Mutating a nanobody against a Pcc1-like KEOPS subunit

The site on this target, the Pcc1-like subunit of the KEOPS complex from Thermoplasma, poses a mixed chemical problem. Greasy side chains from helices and a strand lie among acidic and basic ones, so a binder must cover nonpolar surface without depriving polar groups of partners. The binder here is a 126-residue nanobody. Every structure and every effect on binding is computed, a judgment of a predicted interface rather than a measurement.

Target sequence: MQVKLYLDGYQYRILRPDVEGRYGKADVSLHSEGGSFYIYIEAPDTGSLRTSLSSIARLFHVIDRMEGLING

Starting nanobody: EVQLVESGGGLVQAGDSLRLSCTASGRISSTSIFAWFRQAPGKEREFVSVISWGSGSTDYADSVRGRFSISADSAKNTVYLQMNSLKPEDTAVYYCAVGLGGFTSSGSIQELYLHWGQGTQVTVSS

A model of the two together, with the target as the first chain:
Amino acid sequence: MQVKLYLDGYQYRILRPDVEGRYGKADVSLHSEGGSFYIYIEAPDTGSLRTSLSSIARLFHVIDRMEGLING
Amino acid sequence: EVQLVESGGGLVQAGDSLRLSCTASGRISSTSIFAWFRQAPGKEREFVSVISWGSGSTDYADSVRGRFSISADSAKNTVYLQMNSLKPEDTAVYYCAVGLGGFTSSGSIQELYLHWGQGTQVTVSS
């Protein structure tokens, strides 16, 4: 199972040091191609995909909270 | 942090139309997707519709395709669900959600969605 999650340049820069790796059975990589930025997820099953998406969502929640502190 | 507020729910008769609104507070990335989900009593939450914030691309569950229309007004940070030809089967709490950028074809995956609204009740009587 394969999913691309498109990002803006800000999200790409923030996530680059932390997002790539193995999430259980899922492989998560970050790409910059032709002015497009995206997370690529490759998982063997639906459960592994959901687990990786939940982990990625947690990173975004942390970033959102930090943005509120910095920009507020 | 993004907060979502749904409005526009109510009691209508079969065949009527209703428009739901979902207003987002906070920063929304141009790569975000917005979706409507619904949950009827005793049933699991199900996907209704999704729109890409940046591109405007949309997708729909088969049960609502042709009857429901999702749209966005970026100036108001608001997403709408126009529901036409309502049926009693459409009775549910409708939730708005905003999620990670991706395909609208993946929009049914609930784990993509970072923030959820509190829901608005839609009841369609026969």

Numbering is sequential along each chain, with no antibody scheme. At the start, the binder's CDR1 loop meets target residues Tyr6 to Gln11, while its CDR3 reaches both the strand around Tyr6 and the helical surface from Arg50 to His61. Each mutant is made from, and compared with, the best design so far, called the template.

1. Binding is examined for T31A, in CDR1, and the predicted result is a loss relative to the template. Binder Thr31 hydrogen-bonds to the target's Tyr6 backbone and to Gln11, and rests against Tyr6 and Leu7. Alanine has no hydroxyl and less surface, which may be why the mutant cannot be placed reliably.

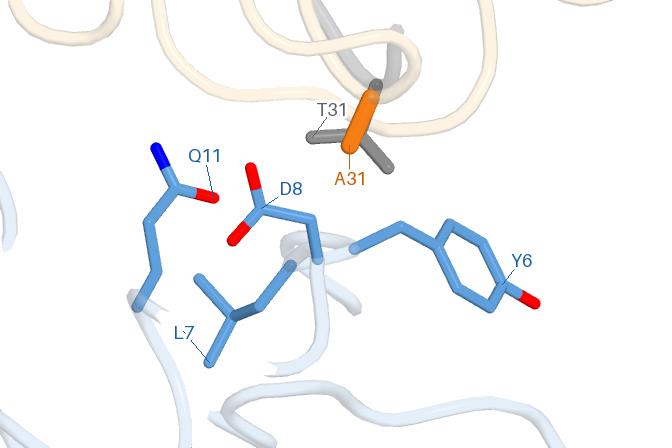
T31A beside target Tyr6, Leu7, Asp8 and Gln11, with the old side chain gray, the new one orange and the target's residues blue. Here and below, any dashes link polar atoms that lie close in one sampled model; the description keeps to bonds found in a majority of the models.

2. F103L, in CDR3, pushes predicted binding upward. Binder Phe103 lies against target Tyr6; leucine keeps that contact and adds Lys4, perhaps because a flexible aliphatic group fits this strand better than a ring. Binder Arg27 lets go of target Tyr10, and binder Glu111 of target Leu53, but the mutant becomes the template.

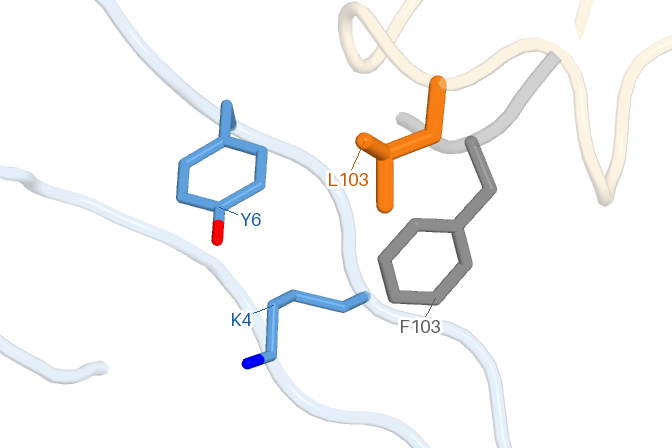
F103L with target Lys4 and Tyr6.

3. The binder with E111Q, in CDR3, is predicted to underperform the template. Binder Glu111 forms a salt bridge with target Arg50. Glutamine still lies against Arg50 and also reaches Leu53, but its neutral amide cannot pair charges, which probably accounts for the loss.

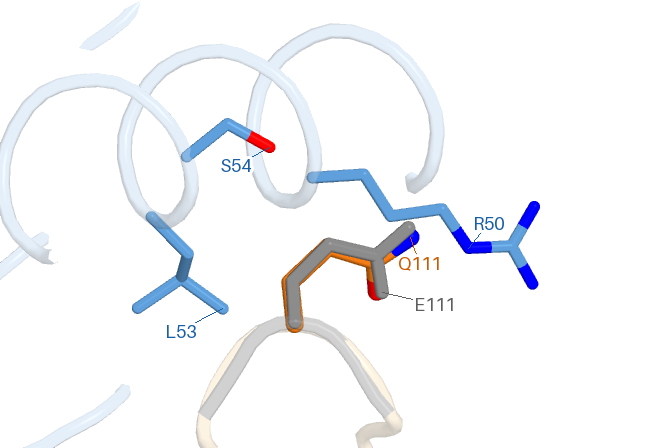
E111Q with target Arg50, Leu53 and Ser54.

4. With L100D in place in CDR3, the modelled binder appears to fall far below the template. Binder Leu100 sits against the ring of target Phe60, whereas the aspartate mutant finds no dependable binding position. Shedding water from a carboxylate beside a nonpolar ring is likely too costly.

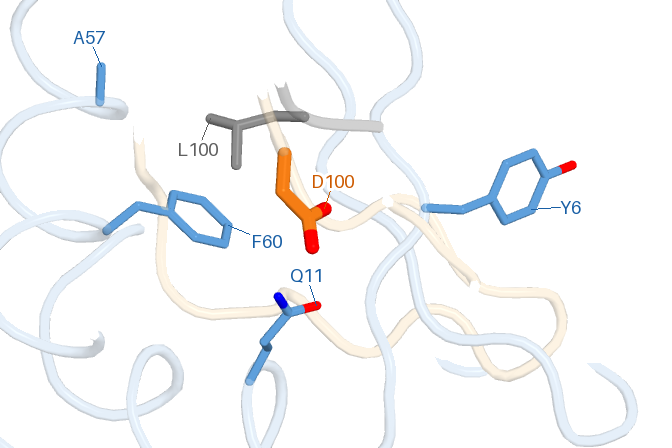
L100D laid onto the earlier design's pose, with target Tyr6, Gln11, Ala57 and Phe60.

5. If E111R is applied, binding is expected to drop sharply. The binder's salt bridge to target Arg50 gives way to a pairing of like charges, and the complex becomes uncertain. Repulsion would explain why this is worse than the neutral glutamine.

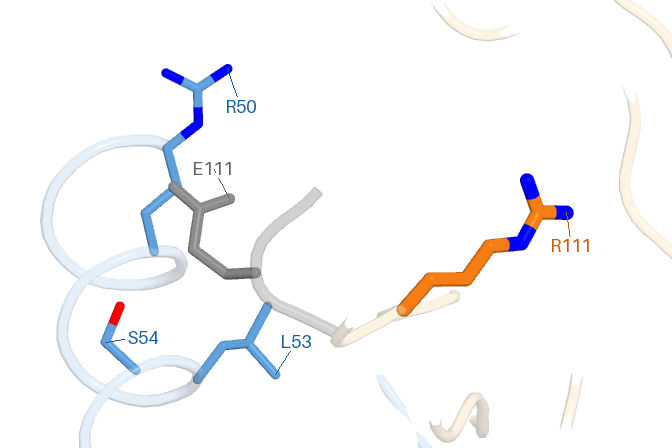
E111R laid onto the earlier design's pose, with target Arg50, Leu53 and Ser54.

6. For S106V, in CDR3, the computed result is a loss relative to the template. Binder Ser106 only grazes target Val3, and valine makes no lasting contact, while binder Leu114 slips off target His61. In this template the added nonpolar surface seems to find no partner.

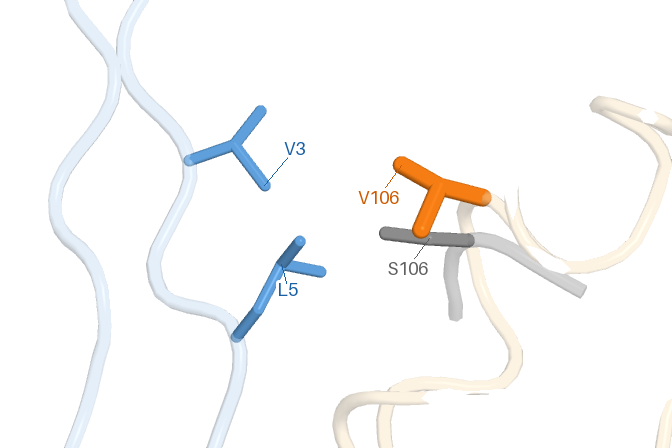
S106V with target Val3 and Leu5.

7. G107D/I109W/L114S, all in CDR3, pushes predicted binding strongly upward and becomes the template. Binder position 107 has no stable contact before or after. Where binder Ile109 meets only target Leu53, tryptophan spreads over Thr46, Leu49, Arg50 and Leu53. Binder Ser114 gives up leucine's packing against target Phe60 and His61, but keeps Ala57 and hydrogen-bonds to His61 through the backbone. The binder's framework residues Glu1 and Val2 gain contacts around target Asp64 and Arg65, while its Leu103 leaves target Lys4 and its Leu112 leaves target Leu53. The broad indole plausibly helps, but this mutant cannot apportion credit.

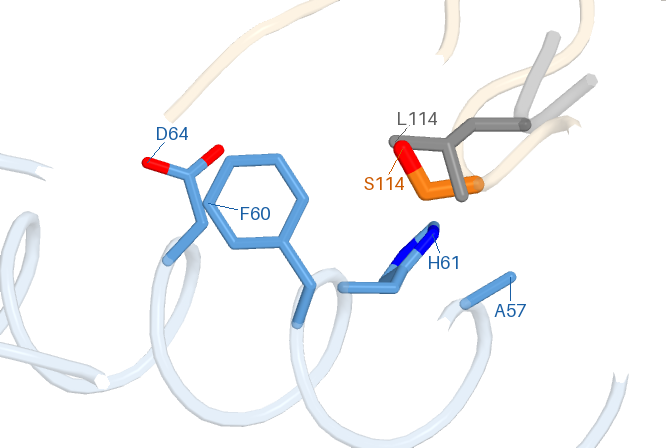
L114S with target Ala57, Phe60, His61 and Asp64.

8. The binder with E111Q, now on the new template, is predicted to do far worse. Binder Glu111 here lies against target Arg50 and Ser54 and retains its salt bridge to Arg50. With glutamine, no convincing complex emerges, suggesting that this arrangement depends even more on the charge pair.

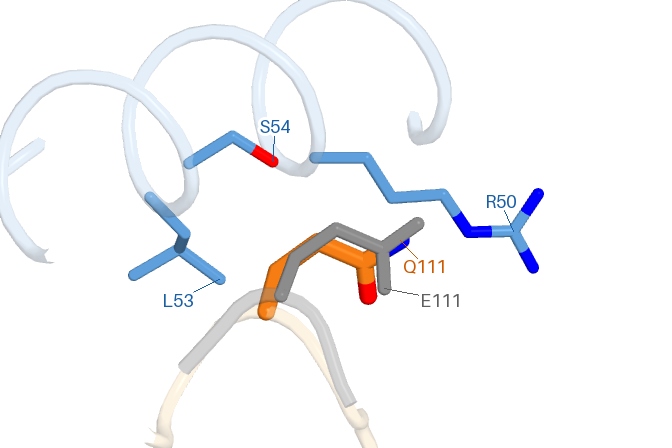
E111Q with target Arg50, Leu53 and Ser54.

9. With S114D in place, the modelled binder appears to trail the template badly. Binder Ser114 nestles against target Ala57 and makes a backbone hydrogen bond to His61; the aspartate mutant has no trustworthy placement. Both leucine and serine can occupy this position, so charge is a likelier culprit than size.

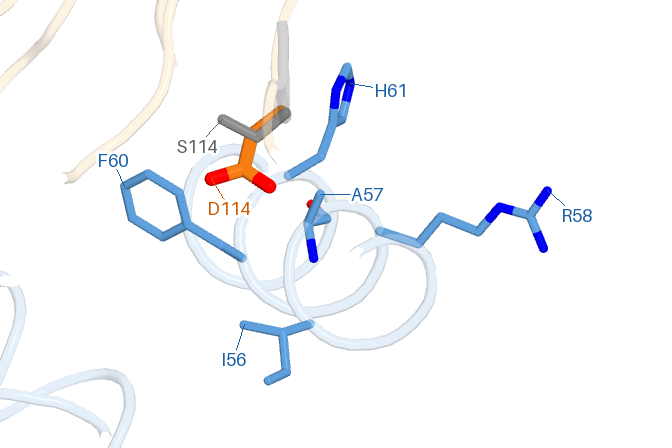
S114D laid onto the earlier design's pose, with target Ile56, Ala57, Arg58, Phe60 and His61.

10. If G101S is applied in CDR3, binding is expected to go down. Binder Gly101 brushes target Leu5 and Tyr6. The serine mutant shows a main-chain hydrogen bond to Tyr6, and binder Ser29 gains a bond to target Gln11, so the contacts do not explain the loss.

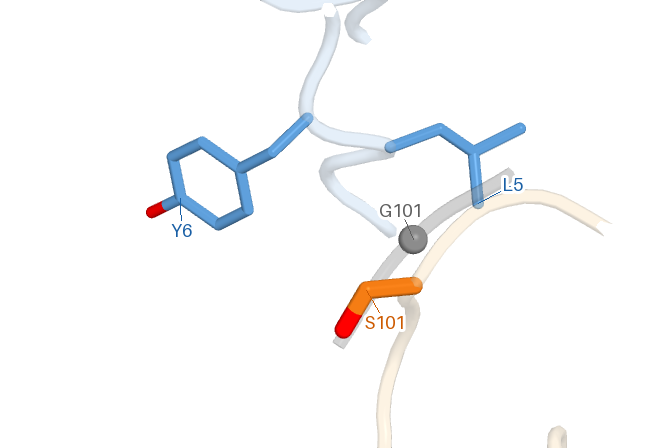
G101S with target Leu5 and Tyr6.

11. Binding is examined for G101N, and the prediction is a loss relative to the template. Binder Asn101 only skims target Lys4, Leu5 and Tyr6, adding little to glycine's light touch. Taken with serine, this suggests that the loop needs glycine's backbone freedom or small size beside the strand.

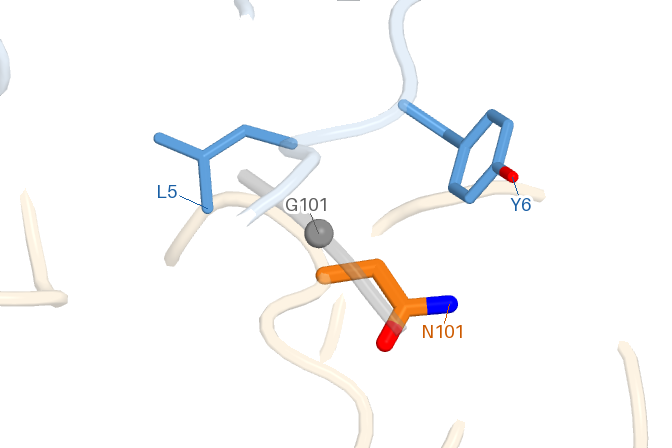
G101N with target Leu5 and Tyr6.

12. L100E pushes predicted binding steeply downward. In this template, binder Leu100 fits among target Leu5, Leu7 and Phe60, and with glutamate the docking becomes unreliable. Being longer than aspartate does not help, consistent with a nonpolar pocket that resists burying an acid.

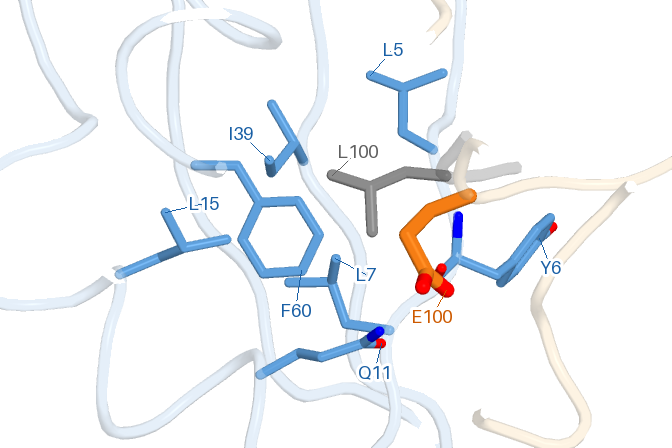
L100E laid onto the earlier design's pose, with target Leu5, Tyr6, Leu7, Gln11, Leu15, Ile39 and Phe60.

13. The binder with S106V is predicted to outbind the current template, and replaces it. Binder Ser106 is at the fringe of target Val3 and Leu53, and valine settles against both. The same mutation loses in mutant 6, so the intervening CDR3 mutations have presumably brought this position within reach of the nonpolar patch.

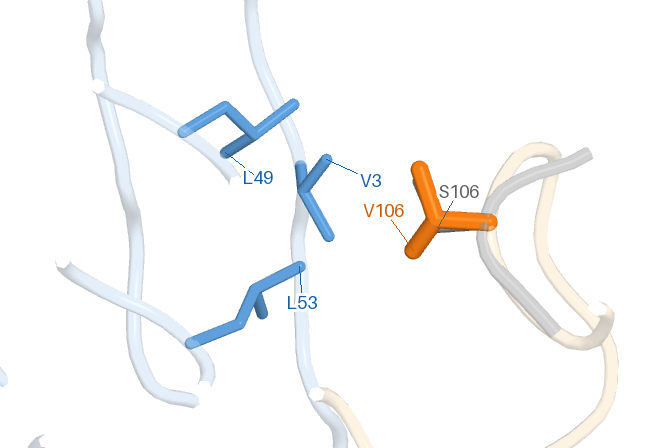
S106V with target Val3, Leu49 and Leu53.

14. With T31F in place, the modelled binder appears to underperform the template by a wide margin. Phenylalanine cannot supply binder Thr31's hydroxyl for bonding near the target's Tyr6 backbone and Gln11, and its ring may crowd Tyr6 and Leu7. No settled complex is found. Alongside alanine, this points to a need for a small polar group.

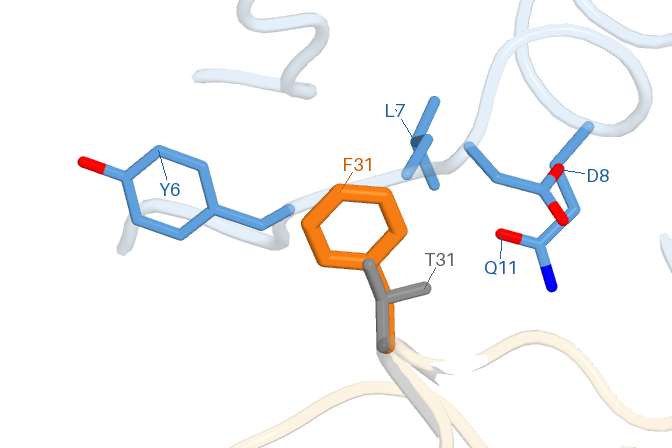
T31F laid onto the earlier design's pose, with target Tyr6, Leu7, Asp8 and Gln11.

15. If T104E is applied in CDR3, binding is expected to stay about flat. Binder Thr104 just reaches target Lys4, but glutamate forms no persistent contact despite the opposite charge. Binder Leu103 gains target Val3, while binder Thr31 loses target Leu7 and Gln11, and binder Ser114 its bond to target His61. The template keeps threonine.

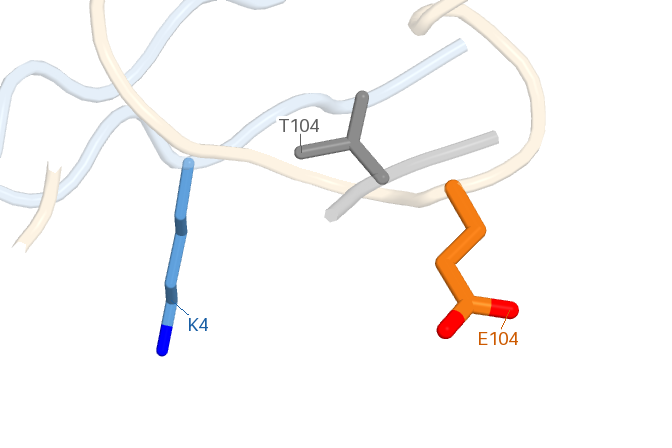
T104E with target Lys4.

16. For L100V, the computed result is a loss relative to the template. Binder Leu100 now touches target Leu7, Gln11 and Phe60, whereas valine reaches only Phe60. Smaller shifts follow, with binder His115 trading target Phe60 for a hydrogen bond to His61. Valine does less harm than the acids, but seems too short to fill the pocket.

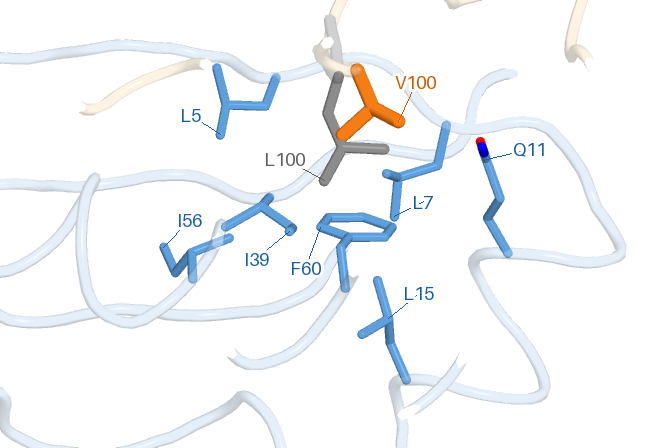
L100V with target Leu5, Leu7, Gln11, Leu15, Ile39, Ile56 and Phe60.

17. L112D/Y113F/S114T, all in CDR3, pushes predicted binding far downward. In the template, binder Leu112 rests on target Leu5, binder Tyr113 grazes target Ala57, and binder Ser114 engages target Ala57 and His61. The mutant cannot be positioned with confidence. An acid beside Leu5 is a reasonable suspect, but the missing phenolic hydroxyl or threonine's extra methyl could also matter.

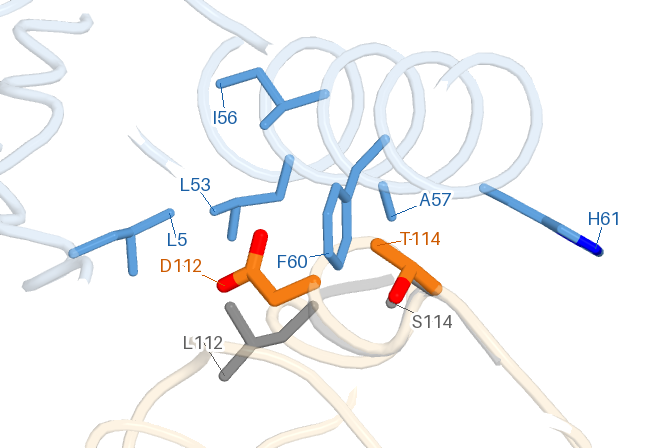
S114T and L112D laid onto the earlier design's pose, with target Leu5, Leu53, Ile56, Ala57, Phe60 and His61.

18. The binder with W109V is predicted to underperform the template. Binder Trp109 covers target Thr46, Leu49, Arg50 and Leu53, but valine retains only Arg50, and binder Thr31 loses its bond to the target's Tyr6 backbone. This supports the idea that the large ring contributes by covering the helix.

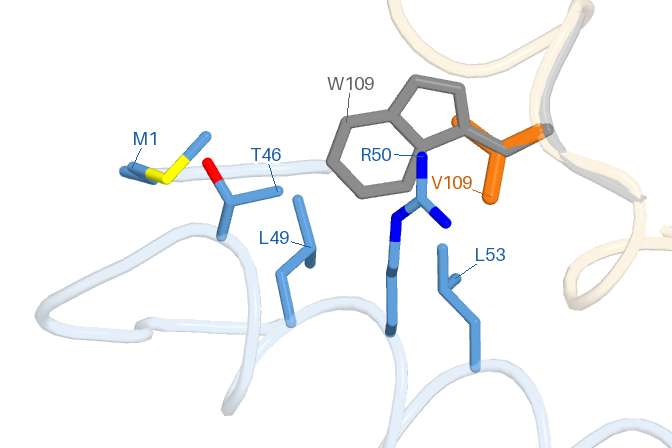
W109V with target Met1, Thr46, Leu49, Arg50 and Leu53.

19. With Y113S in place, the modelled binder appears to fall well short of the template. Binder Tyr113 has only a glancing contact with target Ala57, yet the serine mutant yields no credible complex. Target contacts do not explain this; the ring may support the shape of CDR3.

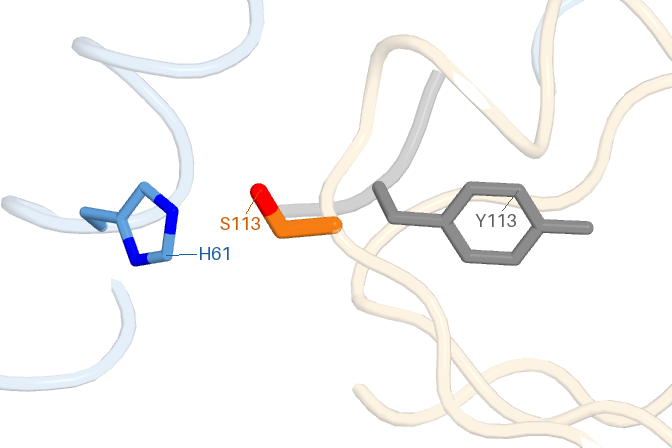
Y113S laid onto the earlier design's pose, with target His61.

The best design overall is mutant 13, carrying F103L/S106V/G107D/I109W/L114S. Its interface is modelled with confidence, and it is predicted to bind far better than the starting nanobody.

Final nanobody: EVQLVESGGGLVQAGDSLRLSCTASGRISSTSIFAWFRQAPGKEREFVSVISWGSGSTDYADSVRGRFSISADSAKNTVYLQMNSLKPEDTAVYYCAVGLGGLTSVDSWQELYSHWGQGTQVTVSS

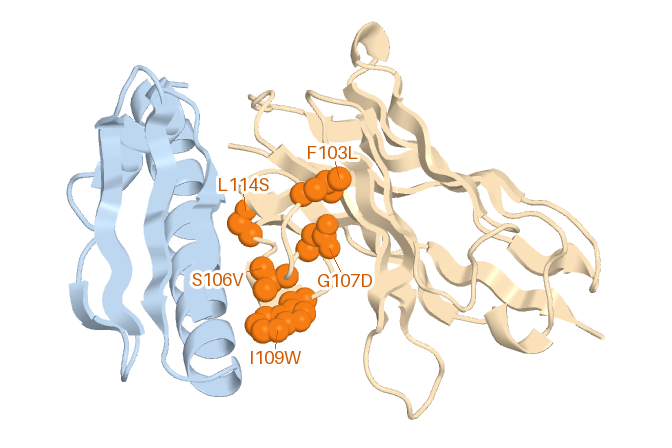
The whole final complex, with the target pale blue, the binder pale orange and the side chains that differ from the start as orange spheres.

The predictions favor a binder that covers this target's nonpolar patches and places polar groups precisely at their borders. In CDR3, that means leucine at 100 against target Leu7 and Phe60, tryptophan at 109 across target Thr46 to Leu53, and an acid at 111 paired with target Arg50. Valine at binder position 106 is favored once it can reach target Val3 and Leu53. Along the target's strand, the preference is for the binder's hydrogen-bonding Thr31, glycine at 101, and leucine over phenylalanine at 103. Binder Leu112, Ser114 and His115 complete the modelled CDR3 interface, though their separate contributions remain uncertain.

On the binder, the predictions argue against acids at 100 or 114, neutral or positive replacements at 111, smaller side chains at 100 or 109, and loss of the hydroxyl at 31. They also caution against replacing Gly101 or stripping the ring from Tyr113, since a residue that makes little contact with the target may still matter to the loop that does.